Scientist: How does a nanobody grip a surface where greasy helical side chains lie among charged groups and exposed backbone? The target is a peptide maturation system acyl carrier-related protein from Lachnospiraceae.

Target sequence: MEKEAIEKWIEEYIENTIHITVDKKISLLDPRNGMLPRDLLQLYFAVESYFGIKFEERNVIDERFDYLCNMVDAIQEKLKKIRTEINTYE

Starting nanobody: QVQLQESGGGLVEAGGSLRLSCLGSGLVDSVNAYGWFRQAPGKEREFVASILRSVDDTNYADSVKGRFTISRDNAKNTVYLQMSSLKPEDTAVYYCAGRLNNGRKVWGQGTQVTVSS

Colleague: The site combines helix faces, a loop and both ends of the target chain, so both shape and polarity need matching. All structures and binding changes here are computed predictions, not observations. Numbering runs sequentially along each chain, with no antibody scheme.

Scientist: What happens in the opening round, with the nanobody's Asp57 to Gln in CDR2?

Colleague: Predicted binding is essentially unchanged. Asp57 forms a salt bridge with target Arg83 and a hydrogen bond to the backbone of target Met1. Gln loses both but still touches Arg83, so those bonds seem dispensable. Asp stays.

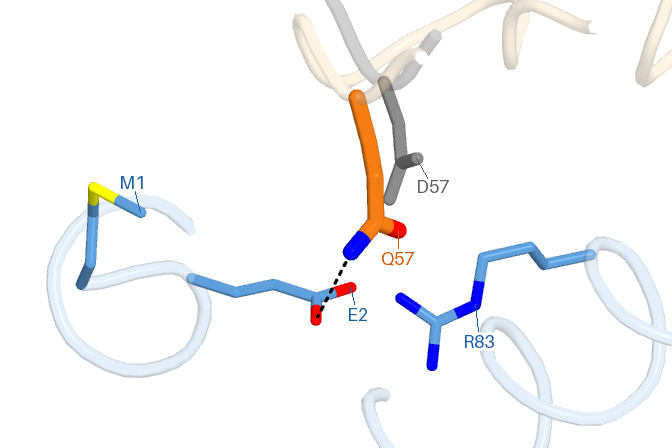
Asp57 to Gln near target Met1 and Arg83, with the old side chain gray, the new one orange and target residues blue. Throughout, dashed lines are the polar contacts of just the one model drawn; only those that persist from model to model count as bonds in the text.

Scientist: And Ser50 to Ala, also in CDR2?

Colleague: The predicted effect is negative. Ala keeps the contact with target Ile86 but lacks the hydroxyl that bonds to target Asn87, which probably explains the loss.

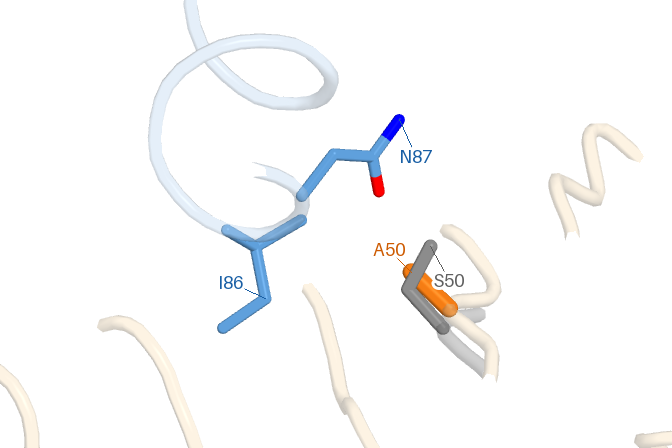
Ser50 to Ala beside target Ile86 and Asn87.

Scientist: What about Ser54 to Tyr in the same loop?

Colleague: It comes out about level in the prediction and is not kept. Ser54 bonds to the backbone of target Tyr50, whereas the ring rests against target Gly52. The nanobody's Leu52 gains contact with target Ile82, but its Asn32 and Arg53 lose backbone hydrogen bonds. The changes may cancel.

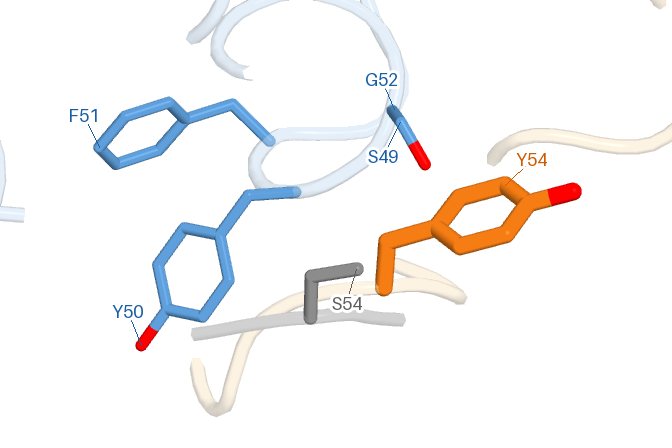
Ser54 to Tyr near target Ser49, Tyr50, Phe51 and Gly52.

Scientist: How does Gly35 to Tyr in CDR1 fare?

Colleague: It is predicted to destabilize the complex severely. Gly35 only grazes target Ile86, and with Tyr there is no reliable binding arrangement to inspect. Presumably the ring has too little room.

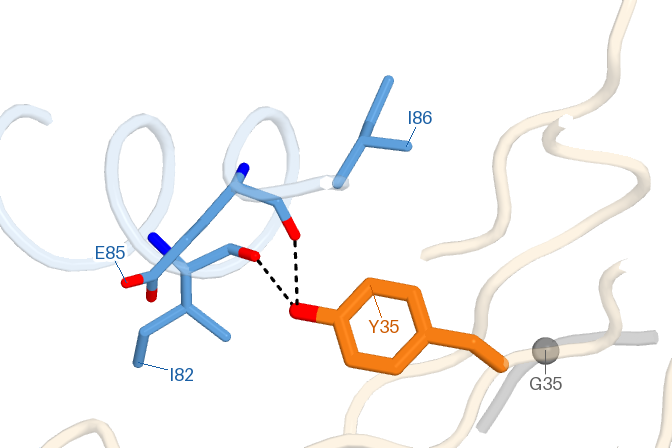
Gly35 to Tyr near target Ile82, Glu85 and Ile86.

Scientist: Suppose the mutation is Asp57 to Tyr.

Colleague: That comes out behind in the prediction. Tyr touches target Glu2, Leu79, Lys80 and Arg83 and bonds to Gln76, replacing the salt bridge and the Met1 bond. Gln loses those too without penalty, so the ring's bulk may be responsible, though the contacts don't settle it.

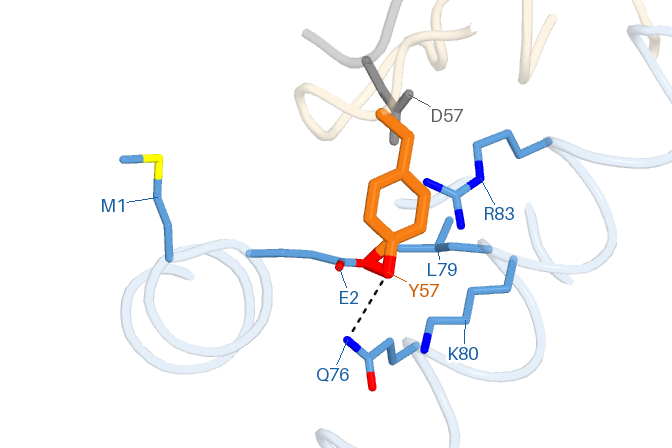
Asp57 to Tyr among target Met1, Glu2, Gln76, Leu79, Lys80 and Arg83.

Scientist: What about Val55 to Ser in CDR2 together with Lys105 to Arg in CDR3?

Colleague: The pair is predicted to diminish binding. Ser55 still touches target Met1, but offers less hydrophobic surface. Arg105 retains Lys's bonds to the backbone of target Glu85 and Thr88 and reaches Glu90, but loses a further bond to Thr88. The nanobody's Ser54 also loses its backbone bond. Neither mutation can be blamed alone.

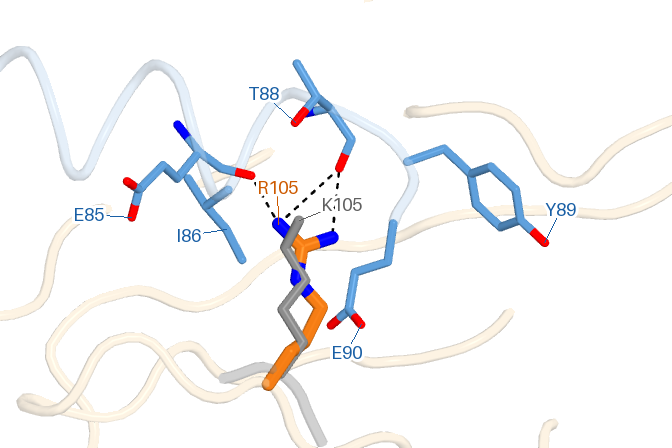
Lys105 to Arg near target Glu85, Ile86, Thr88 and Glu90.

Scientist: And Asp57 to Glu?

Colleague: The predicted effect is neutral. The longer acid preserves both the salt bridge to target Arg83 and the bond to Met1, so the extra length appears tolerated. The starting nanobody remains the best design so far.

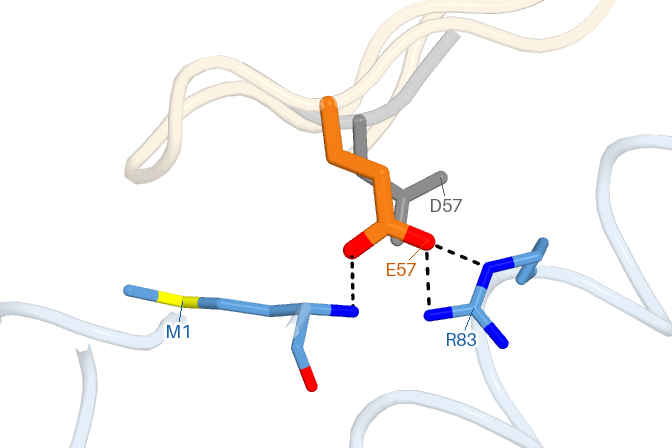
Asp57 to Glu beside target Met1 and Arg83.

Scientist: What does Ser50 to Tyr do?

Colleague: The modelled interface deteriorates sharply, and no dependable placement emerges. Ser fits against target Ile86 while bonding to Asn87. Tyr also has a hydroxyl, but at the end of a ring that is probably too large here.

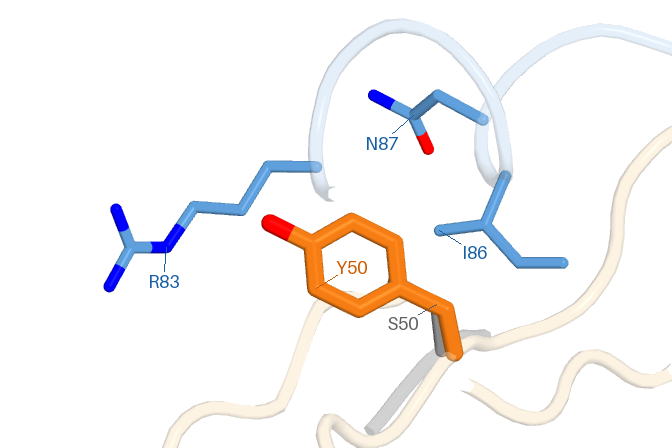
Ser50 to Tyr near target Arg83, Ile86 and Asn87.

Scientist: In CDR3, how does Asn101 to Phe turn out?

Colleague: It is predicted to boost binding, and becomes the best design so far. Asn hardly reaches target Gly52, while Phe lies across Gly52, Ile53 and Lys54. Glycine leaves the backbone exposed, which may suit a flat ring. The nanobody's Leu52 and Ser54 also gain contacts with target Ile82 and Phe51, although its Asn32 and Arg53 lose their backbone bonds.

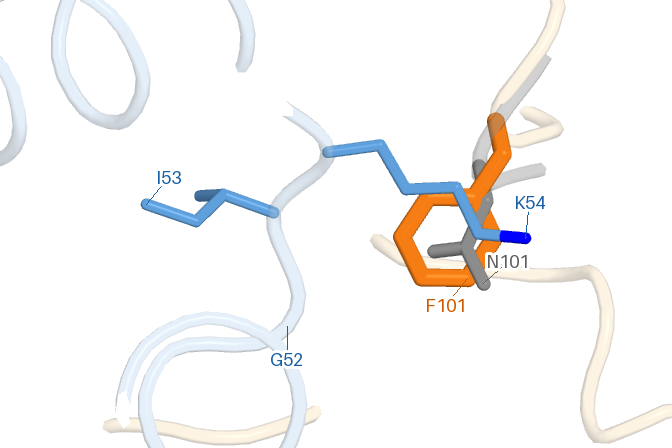
Asn101 to Phe beside target Gly52, Ile53 and Lys54.

Scientist: With Phe101 in place, what about Val31 to Ile in CDR1?

Colleague: Predicted binding holds steady. Neither side chain makes lasting contact with the target, so the added carbon likely has nothing to bury. Val stays.

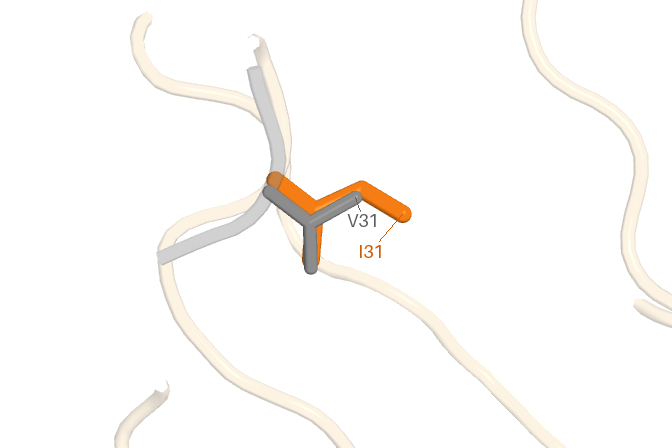
Val31 to Ile, with no target residue close enough to be drawn.

Scientist: And the nanobody's Leu52 to Met with Ser54 to Asn?

Colleague: They finish roughly even with the best design so far in the prediction, and are left out. On the target, Met adds Leu79 to Leu's contact with Ile82. Asn keeps Ser's contact with Phe51, touches Gly52 and bonds to the Ser49 backbone. The contacts don't explain why these additions bring no gain.

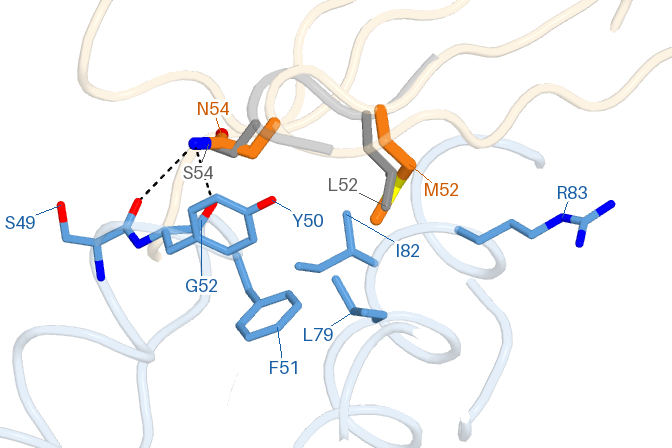
Leu52 to Met and Ser54 to Asn near target Ser49, Phe51, Gly52, Leu79 and Ile82.

Scientist: What happens with Arg99 to Asn in CDR3?

Colleague: The modelled interface improves, and Asn99 is carried forward. Arg leans on target Ile82 and forms a salt bridge with Glu85. Asn instead hydrogen-bonds to Glu85 and sits against Ile86. A compact polar group may satisfy the acid at less cost than confining a long, charged chain.

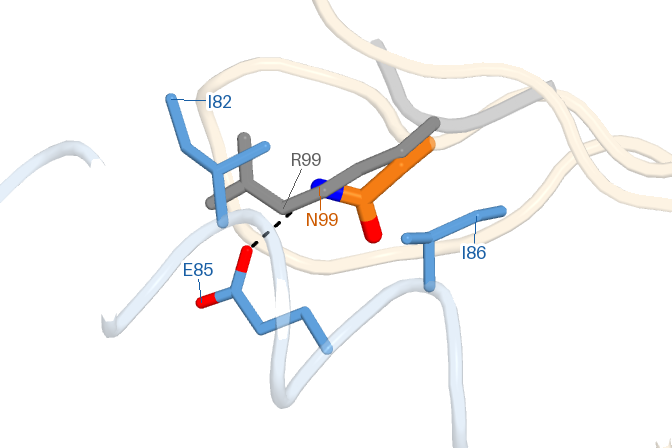
Arg99 to Asn beside target Ile82, Glu85 and Ile86.

Scientist: How about Val55 to Ile with Asp57 to Glu?

Colleague: The predicted effect is positive, and both join the best design so far. Val55 touches target Met1 and Phe51, and Ile extends this hydrophobic contact to Leu79. Glu57 preserves Asp's bonds, while the nanobody's Leu52 draws away from target Ile82. Glu's earlier neutral result points toward Ile55, but Ile is never assessed alone.

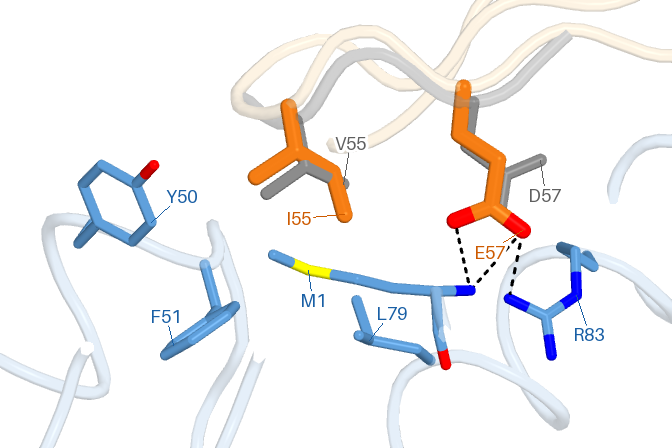
Val55 to Ile and Asp57 to Glu near target Met1, Phe51, Leu79 and Arg83.

Scientist: From there, what does Asn99 to Leu give?

Colleague: It falls behind in the prediction. Leu keeps the contacts with target Glu85 and Ile86 and adds Ile82, but cannot hydrogen-bond to Glu85. Covering that carboxylate without offering a partner is probably costly.

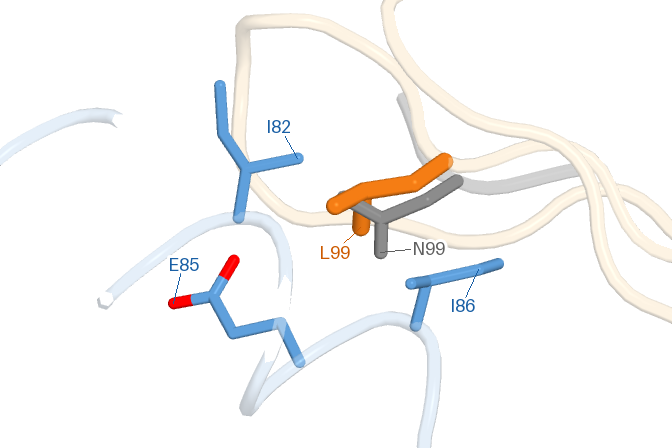
Asn99 to Leu beside target Ile82, Glu85 and Ile86.

Scientist: And the nanobody's Leu52 to Trp with Phe101 to Trp?

Colleague: Together they are predicted to diminish binding greatly. Trp52 presses against target Leu79, Ile82 and Arg83, which Leu only brushes. Trp101 retains target Gly52 and Lys54 but loses Ile53, and the nanobody's Asn99 sits less closely against target Glu85. Crowding is plausible, though either ring could be responsible.

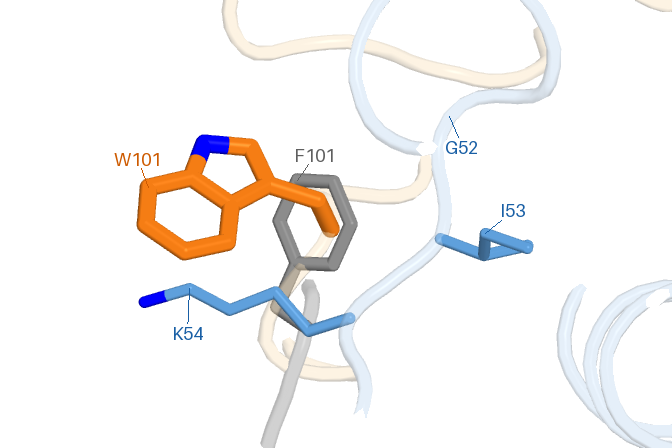
Phe101 to Trp beside target Gly52, Ile53 and Lys54.

Scientist: What about Asn99 to Arg in the current design?

Colleague: It is predicted to destabilize the complex substantially. The salt bridge to target Glu85 and the contact with Ile82 return, but the Ile86 contact goes, and the nanobody's Asn59 loses touch with target Asn87. This agrees with the earlier round and suggests that fit matters more here than charge pairing.

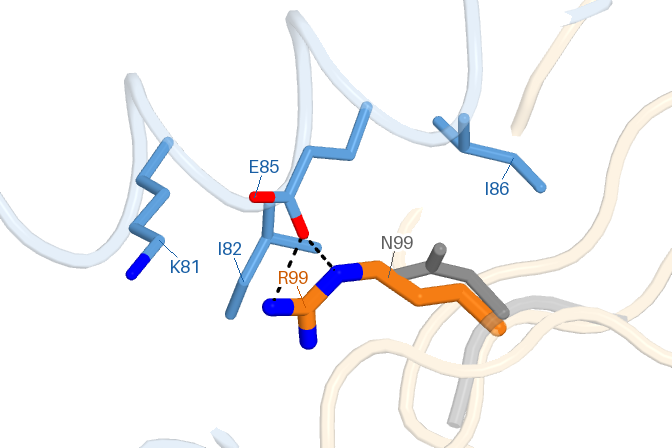
Asn99 to Arg near target Ile82, Glu85 and Ile86.

Scientist: Which design is best overall?

Colleague: The one combining Val55 to Ile, Asp57 to Glu, Arg99 to Asn and Asn101 to Phe. It comes out far ahead of the start in the prediction, with a confidently modelled interface.

Final nanobody: QVQLQESGGGLVEAGGSLRLSCLGSGLVDSVNAYGWFRQAPGKEREFVASILRSIDETNYADSVKGRFTISRDNAKNTVYLQMSSLKPEDTAVYYCAGNLFNGRKVWGQGTQVTVSS

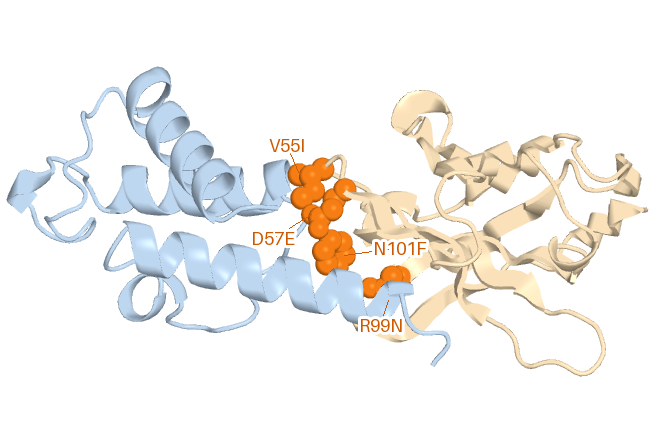
The final complex, with the target pale blue, the nanobody pale orange and side chains that differ from the start as orange spheres.

Scientist: So what does this target want from a binder?

Colleague: The predictions favor Phe at nanobody position 101 over the target's Gly52 to Lys54 loop, and compact, polar Asn at 99 against target Glu85 and Ile86. Position 50 suits a small hydroxyl-bearing side chain that bonds to target Asn87. Ile at 55 covers target Met1, Phe51 and Leu79, and is favored together with Glu57 facing target Arg83, although Asp, Glu and Gln look comparable at 57 on their own.

The nanobody's Lys105 holds the backbone of target Glu85 and Thr88, while framework Phe37, Arg45, Phe47 and Trp107 cradle target Asn87 to Tyr89, though those four are never varied. In the nanobody, the predictions disfavor Tyr at 35, 50 or 57, Ala at 50, Leu or Arg at 99, Ser55 paired with Arg105, and Trp at both 52 and 101. Added bulk or a salt bridge appears to help only where the side chain also fits.